Fitting a minibinder to a Streptomyces repressor-like protein

An arginine stands out on this target, its long, charged side chain beside a stretch of oily helical surface. The target is a tetracyclin repressor-like C-terminal domain-containing protein from Streptomyces, possibly just one domain of it.

Target sequence: MLGLVESTIAEALERAKASGELTADKDPVELARLFTTFIQGLRVMGAAQAGRKFLESAITAVMRTLD

The starting 81-residue minibinder: SEVEDLLYRFRLIAIRVYLQRRRVAEALGITEEELEEQIIDLLVAAAKLANGGDDDEAQERATEIFKPFSGAVEEVERRDQ

Here is the predicted structure of the unmutated complex.
């Protein structure tokens, strides 16, 4: 499961880099690992009933790493 | 489980959509700001469903977002080939 998730994200990051949506200084493997880890965090915090404000703040911060 | 697989699909599609947000927003006919709001709604809905699975509103919202997202991202990625 996690290996497939990581490789799928890495492929999307490579496509984004090729299209210019992700700048050349970004490392697709490093970011794929970050996002794979983050997905597990969302699962855990959702099960722990973290509120919308908590989740929205974390989601926003992680997505900004792609800017 | 089937539920865990579905929730992973929601999370994964949200990330794929964000990575290609300009083109996906264009395909859906919405602004990038509207797209980002839907991404947040999808991930929050997935978190609520992970908590108990009996949230009809969250399930309806997640499904409402996921279907157009799935179609749009496939179209965008097809164009890259």
């Amino acid at each position: 499961m996690l290996g497939l998730v990581e490789s799928t994200i890495a492929e999307a990051l490579e496509r984004a880099k090729a299209s210019g949506e992700l700048t050349a200084d970004k490392d697709p493997v490093e970011l794929a690992r970050l996002f794979t880890t983050f997905i597990q965090g969302l699962r855990v915090m959702g099960a722990a009933q973290a509120g919308r404000k908590f989740l929205e703040s974390a989601i926003t911060a992680v997505m900004r790493t792609l800017d | 489980s089937e539920v865990e697989d579905l929730l992973y699909r929601f999370r994964l599609i949200a990330i794929r959509v964000y990575l290609q947000r300009r083109r996906v927003a264009e395909a859906l006919g919405i602004t990038e700001e509207e797209l980002e709001e839907q991404i947040i709604d999808l991930l929050v809905a997935a978190a609520k469903l992970a908590n108990g699975g009996d949230d009809d509103e969250a399930q309806e919202r997640a499904t409402e977002i996921f279907k157009p997202f799935s179609g749009a991202v496939e179209e965008v990625e097809r164009r890259d080939q």

Every structure and outcome here is computed, and none is measured in a lab. Each step makes swaps in the incumbent, the best binder design so far.

1. Is the Arg21Lys, Ile40Ser variant a weaker or stronger partner? Binder Arg21 forms a salt bridge with target Asp67, and Ile40 rests against target Glu56. Prediction: Much weaker, it appears. Lysine loses the bridge despite keeping the charge, and serine only grazes the target. Either loss could be responsible.

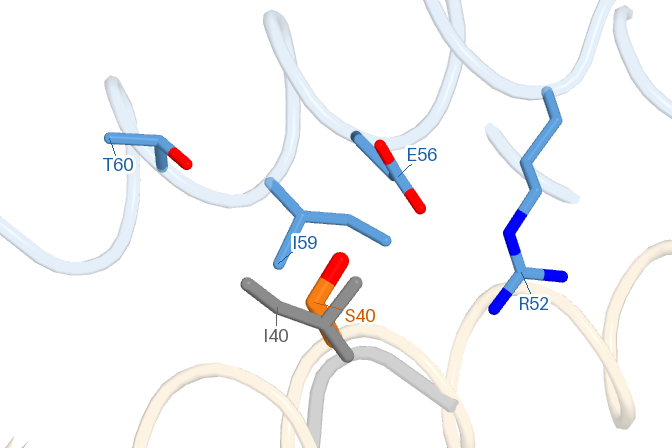
Ile40Ser near target Glu56 and Ile59, with the old side chain gray, the new one orange and target residues blue. In every panel, a dashed line is a polar contact in that particular model; a bond that most other predictions lack is treated as absent in the text.

2. Should we worry about Arg22Tyr, Leu43Gln and Asn51Phe? Binder Arg22 brushes target Glu21, Leu43 lies against target Leu42 and Ile59, and Asn51 hydrogen-bonds to target Gln49. Prediction: Yes, binding worsens sharply. No reliable bound arrangement emerges, so blaming polar glutamine on an oily patch is only a guess.

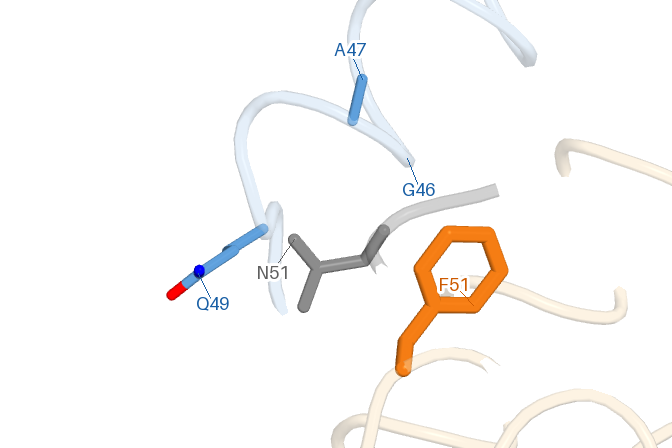
Asn51Phe, laid onto the earlier design's pose, near target Gly46, Ala47 and Gln49.

3. Would Ala47His and Ala50Ile help or hurt? Both alanines, on the binder's third helix, skim the surface around target Leu42 and Arg43. Prediction: Hurt. Histidine hydrogen-bonds to target Leu42's backbone and isoleucine meets target Arg43, but binder Tyr8 loses target Ile39 and Gln40. The added bulk may unseat the first helix.

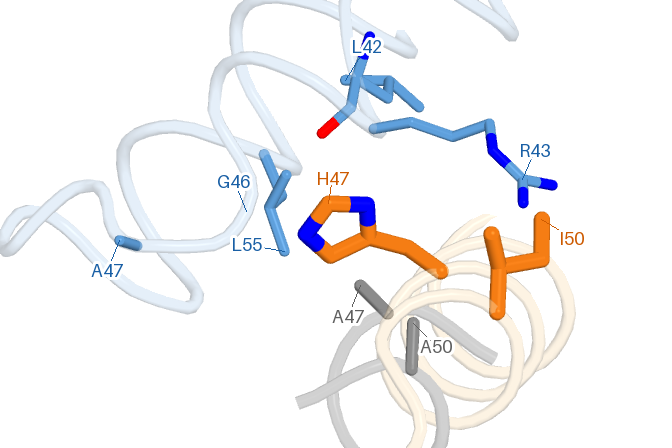
Ala47His and Ala50Ile beside target Leu42, Arg43 and Leu55.

4. With Gln20Lys, Ile40Val and Ala50Phe, does the binder hold on differently? Gln20 and Ala50 hardly reach target Glu21 and Arg43, respectively, while Ile40 touches target Glu56. Prediction: Yes, it holds on better and becomes the incumbent. The loop lysine pairs with Glu21, valine keeps Glu56, and phenylalanine lies against Arg43. Both the new salt bridge and an aromatic ring beside arginine plausibly contribute.

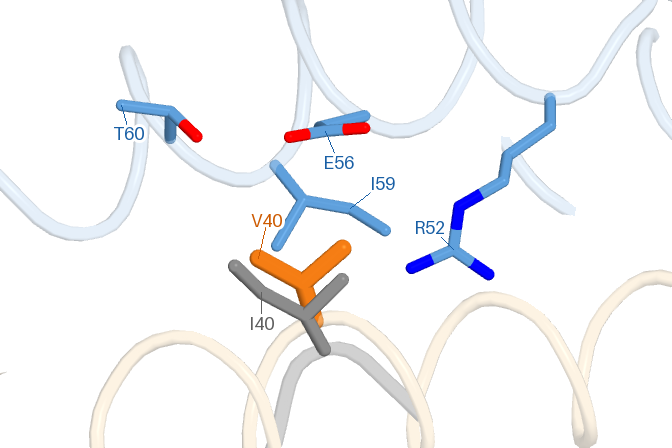
Ile40Val among target Arg52, Glu56, Ile59 and Thr60.

5. Do Arg23Lys, Leu43Glu and Asn51Leu make a weaker or stronger partner? Binder Arg23 bridges to target Glu21, Leu43 touches target Ile59, and Asn51 now meets target Ala47. Prediction: Weaker, it appears. The bridge disappears while the other two contacts persist. Pressing charged glutamate against oily Ile59 probably adds a cost.

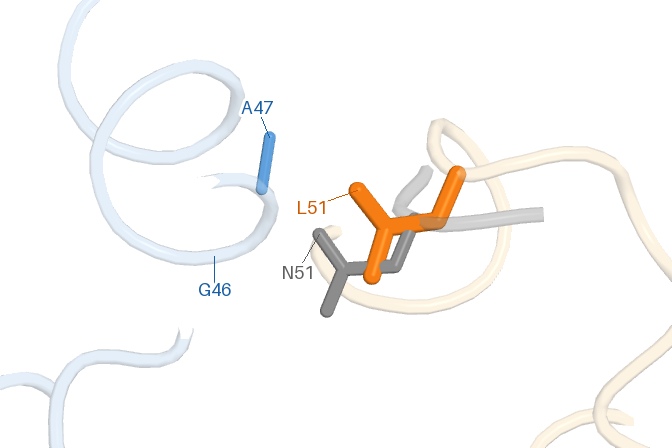
Asn51Leu beside target Gly46 and Ala47.

6. Is there reason to worry about Val40Ile and Leu43His? The valine sits against target Glu56, the leucine against target Ile59. Prediction: Yes, binding should fall steeply. Both contacts survive, and histidine also reaches target Leu42. Its polar ring may suit this greasy patch poorly, though the restored isoleucine could share the blame.

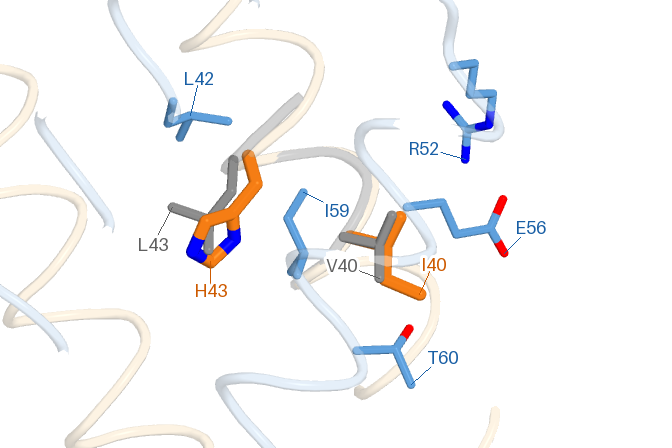
Val40Ile and Leu43His with target Leu42, Glu56 and Ile59.

7. Would Glu4Ser, Lys20Asn and Phe50Tyr help or hurt? Binder Glu4 and Lys20 form salt bridges with target Arg43 and Glu21, respectively, and Phe50 leans on that arginine. Prediction: Hurt. Tyrosine preserves the ring contact, so the loss of both bridges is the likelier cause.

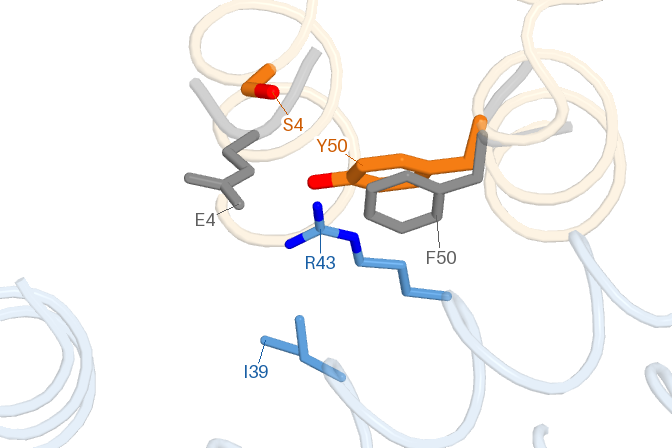
Phe50Tyr and Glu4Ser near target Ile39 and Arg43.

8. Do Leu12Phe and Ala14Gly change the binder's grip? On its first helix, Leu12 grazes target Thr8 and Ala12, and Ala14 grazes target Met63. Prediction: Yes, it loosens. Phenylalanine settles against target Thr8 and Ile9, but binder Arg11 loses target Ile9 and Phe35. Crowding may matter, as may glycine's tendency to destabilize helices.

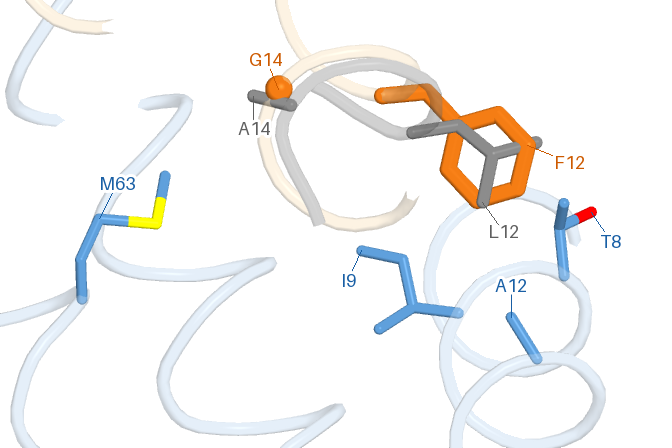
Leu12Phe and Ala14Gly with target Thr8, Ile9 and Met63.

9. Is the Ala47Leu, Asn51Gln variant weaker or stronger? The binder's alanine touches target Leu42, and its asparagine touches target Ala47. Prediction: Apparently neither, so the incumbent stays. Leucine adds contact with target Arg43, while glutamine makes only glancing contact and the third helix gives up packing on target Leu55 and Met63. Gains and losses may cancel.

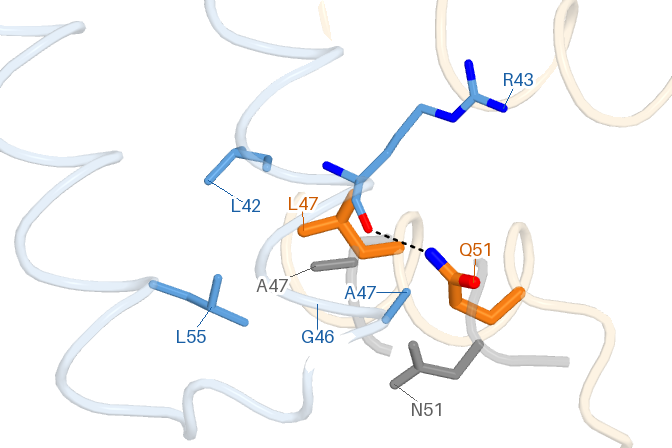
Ala47Leu and Asn51Gln near target Leu42, Arg43 and Ala47.

10. Should Tyr18Arg and Arg79Ala worry us? Binder Tyr18 lies on target Met63 and Leu66 and hydrogen-bonds to target Asp67, while Arg79 has no lasting contact. Prediction: No, they should enhance binding, and both carry forward. Arg18 keeps the Met63 and Leu66 packing, bonds to Met63's backbone and forms a salt bridge with Asp67. Since Ala79 stays off the target, the new charge pair is the likelier contributor.

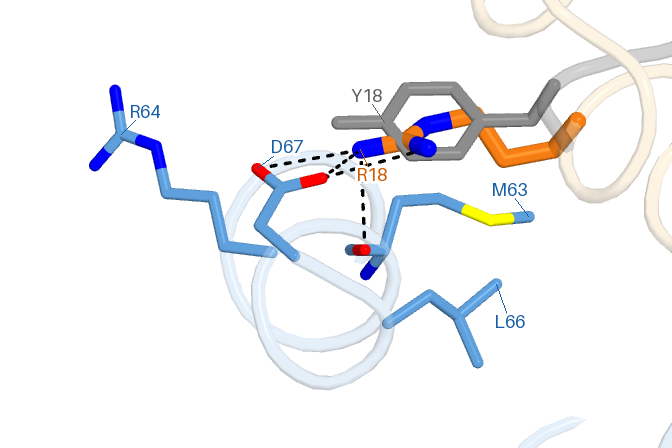
Tyr18Arg beside target Met63, Leu66 and Asp67.

11. Would Arg18Ala and Val40Leu help or hurt? The arginine spans target Met63, Leu66 and Asp67, and the valine meets target Glu56. Prediction: Hurt, badly. Alanine loses the bridge and most of the packing, while leucine shifts to target Ile59. Shortening residue 18 probably explains much of the drop, though it is not tested alone.

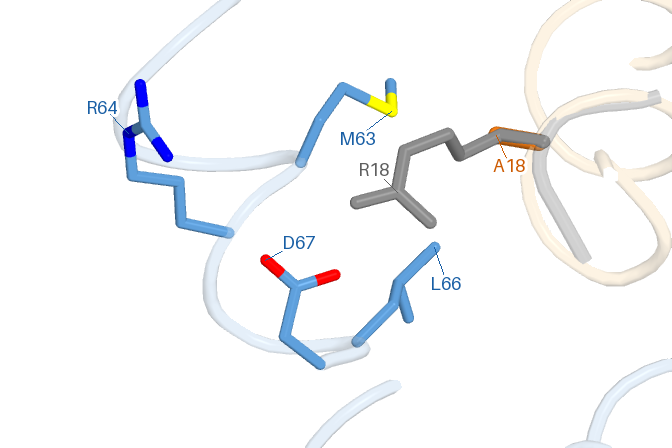
Arg18Ala with target Met63, Leu66 and Asp67.

12. If we swap in Arg11His and Leu19Asp, does the hold change? Binder Arg11 touches target Ile39 and Leu42, bonding to the former's backbone, and Leu19 nestles among target Ala12, Leu13, Ala16 and Leu66. Prediction: Yes, it weakens greatly. Histidine keeps the packing without the bond, and aspartate retains only Ala16. A charge in that hydrophobic hollow is probably costly.

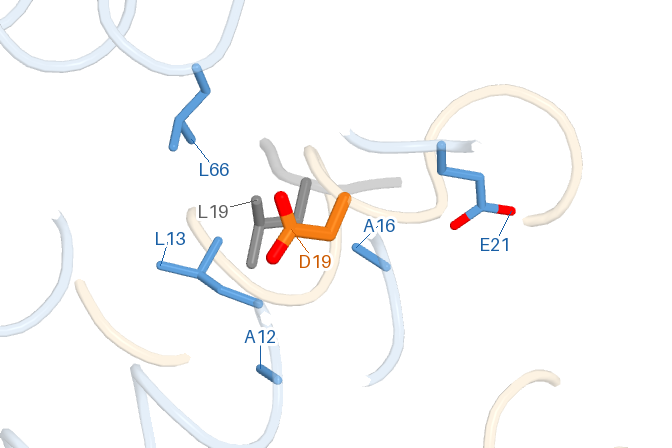
Leu19Asp among target Ala12, Leu13, Ala16 and Leu66.

13. Do Arg21Leu and Asn51Gly give a weaker or stronger partner? Binder Arg21 pairs with target Asp67, and Asn51 now rests on target Gln49. Prediction: Far weaker, it appears. Leucine finds no stable contact, glycine just skims the surface, and binder Arg11 and Arg18 lose their bonds to the target's backbone. The missing charge near Asp67 is a plausible cause.

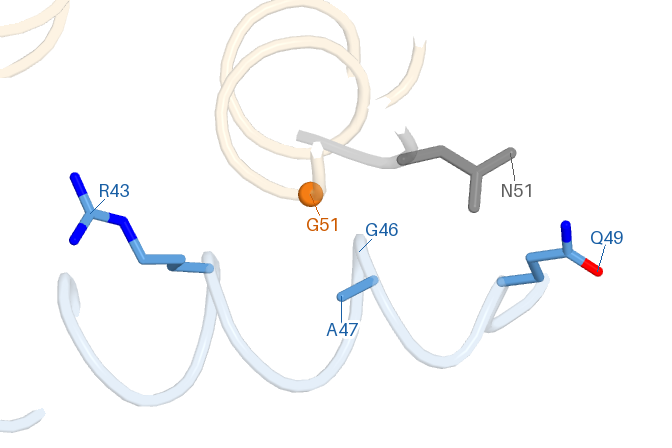
Asn51Gly near target Gly46, Ala47 and Gln49.

14. Need we worry about Arg11Val and Ser70Arg? Binder Arg11 engages target Ile39 and Leu42, while Ser70, on the fourth helix, has no regular target partner. Prediction: No, binding should improve, making this the incumbent. Valine keeps Ile39, Arg70 stays unengaged, and binder Leu7 now meets target Ile39, Leu42 and Arg43. The smaller side chain may let that leucine settle in.

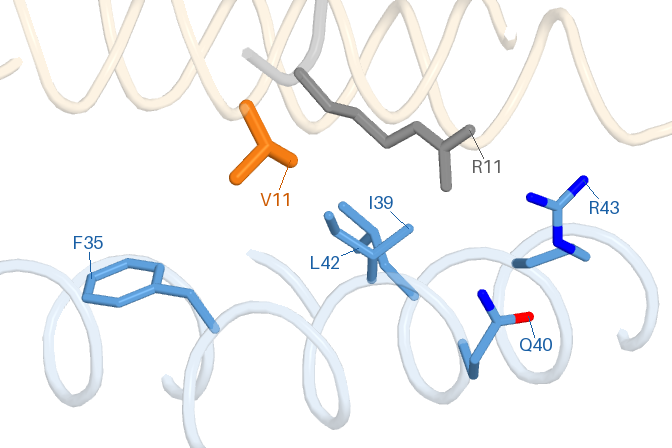
Arg11Val beside target Phe35, Ile39 and Leu42.

15. Would Glu2Arg, Leu7Ile and Asp80Tyr help or hurt? Binder Glu2 is unengaged, Leu7 covers target Ile39, Leu42 and Arg43, and Asp80 sits near the like charge of target Glu21. Prediction: Hurt. Isoleucine keeps only Arg43, and neither other newcomer makes lasting contact. Lost packing seems to outweigh any relief from repulsion.

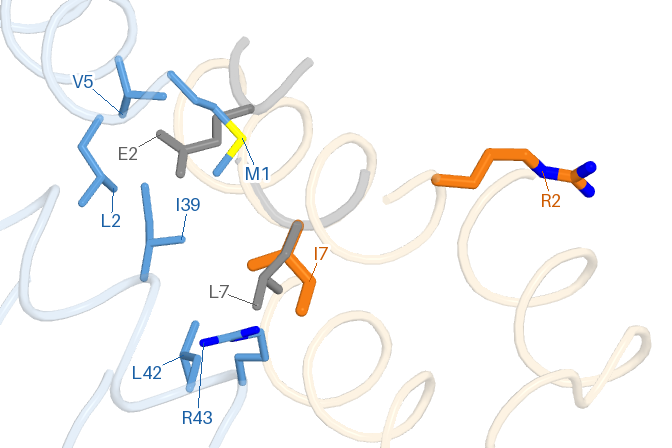
Leu7Ile and Glu2Arg with target Met1, Ile39, Leu42 and Arg43.

16. Does the binder hold on differently with Glu2Asp and Phe50Leu? Glu2 has no steady partner, and Phe50 lies against target Arg43. Prediction: Not really, and the incumbent stays. Aspartate remains unengaged and leucine only brushes Arg43, while binder Arg21 regains its bridge to target Asp67, perhaps compensating.

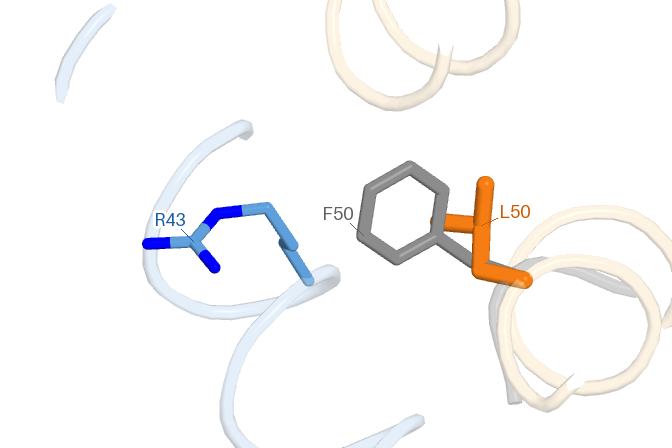
Phe50Leu beside target Arg43.

17. Is the Val3Phe, Arg18Gln variant weaker or stronger? Binder Val3 sits off the interface, while Arg18 touches target Met63 and Leu66 and bridges to target Asp67. Prediction: Apparently neither, so the swaps are dropped. Phenylalanine finds no partner, while glutamine keeps the packing and hydrogen-bonds to Asp67. A long side chain with a polar tip may suffice here.

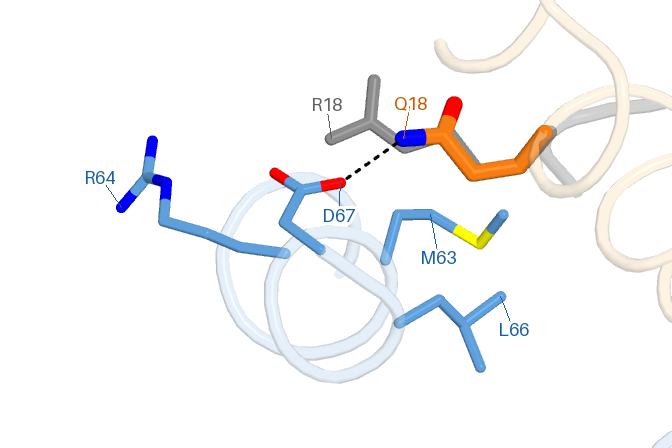
Arg18Gln near target Met63, Leu66 and Asp67.

18. Should we worry about Tyr8Asn and Asn51Gly? Binder Tyr8 covers target Val5, Thr8 and Ile9, and Asn51 touches target Ala47. Prediction: No, they should enhance binding, and both are kept. Asn8 retains Val5, binder Leu12 picks up Thr8, and glycine's backbone hydrogen-bonds to target Gln49. That bond may help, but the same glycine lacks it in step 13, so any benefit seems to depend on context.

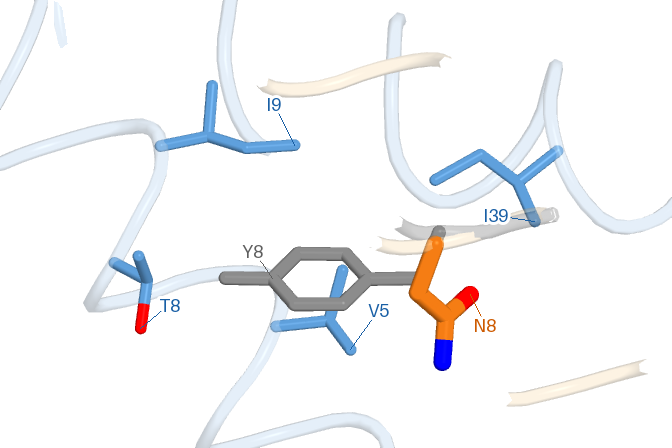
Tyr8Asn beside target Val5, Thr8 and Ile9.

The best design overall comes from step 18 and is predicted to be far better than the start, with a confidently modelled interface. It carries Tyr8Asn, Arg11Val, Tyr18Arg, Gln20Lys, Ile40Val, Ala50Phe, Asn51Gly, Ser70Arg and Arg79Ala.

Final sequence: SEVEDLLNRFVLIAIRVRLKRRRVAEALGITEEELEEQIVDLLVAAAKLFGGGDDDEAQERATEIFKPFRGAVEEVERADQ

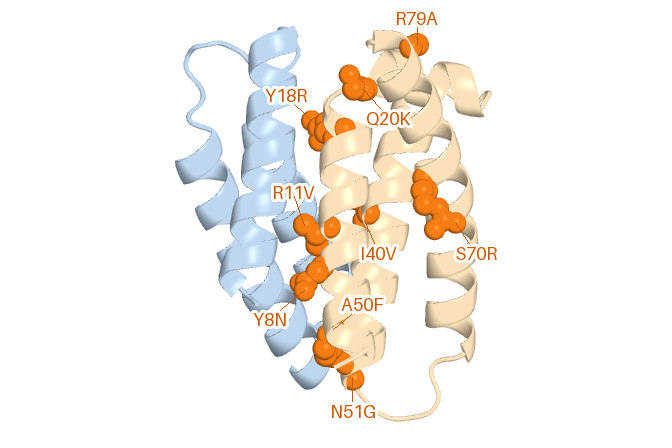
The whole final complex, with the target pale blue, the binder pale orange and side chains that differ from the start as orange spheres.

What does this target want? The predictions favor a hydrophobic center: binder Leu7 and Val11 on target Ile39, Leu12 and Ile15 on target Ile9, Leu19 among target Leu13 and Leu66, and Leu43 on target Ile59. Around it they favor complementary charges, with binder Lys20 and Arg23 facing target Glu21, the unchanged Asp41 facing target Arg52, and Arg18, or a glutamine, reaching target Asp67. Binder position 40 fares best with valine, while position 50 accepts phenylalanine or leucine beside target Arg43.

Because the swaps come in groups, each individual lesson is an inference. Still, the predictions argue against polar side chains at binder positions 19 and 43, a very short one at 18, and replacing Arg21, even though its salt bridge comes and goes.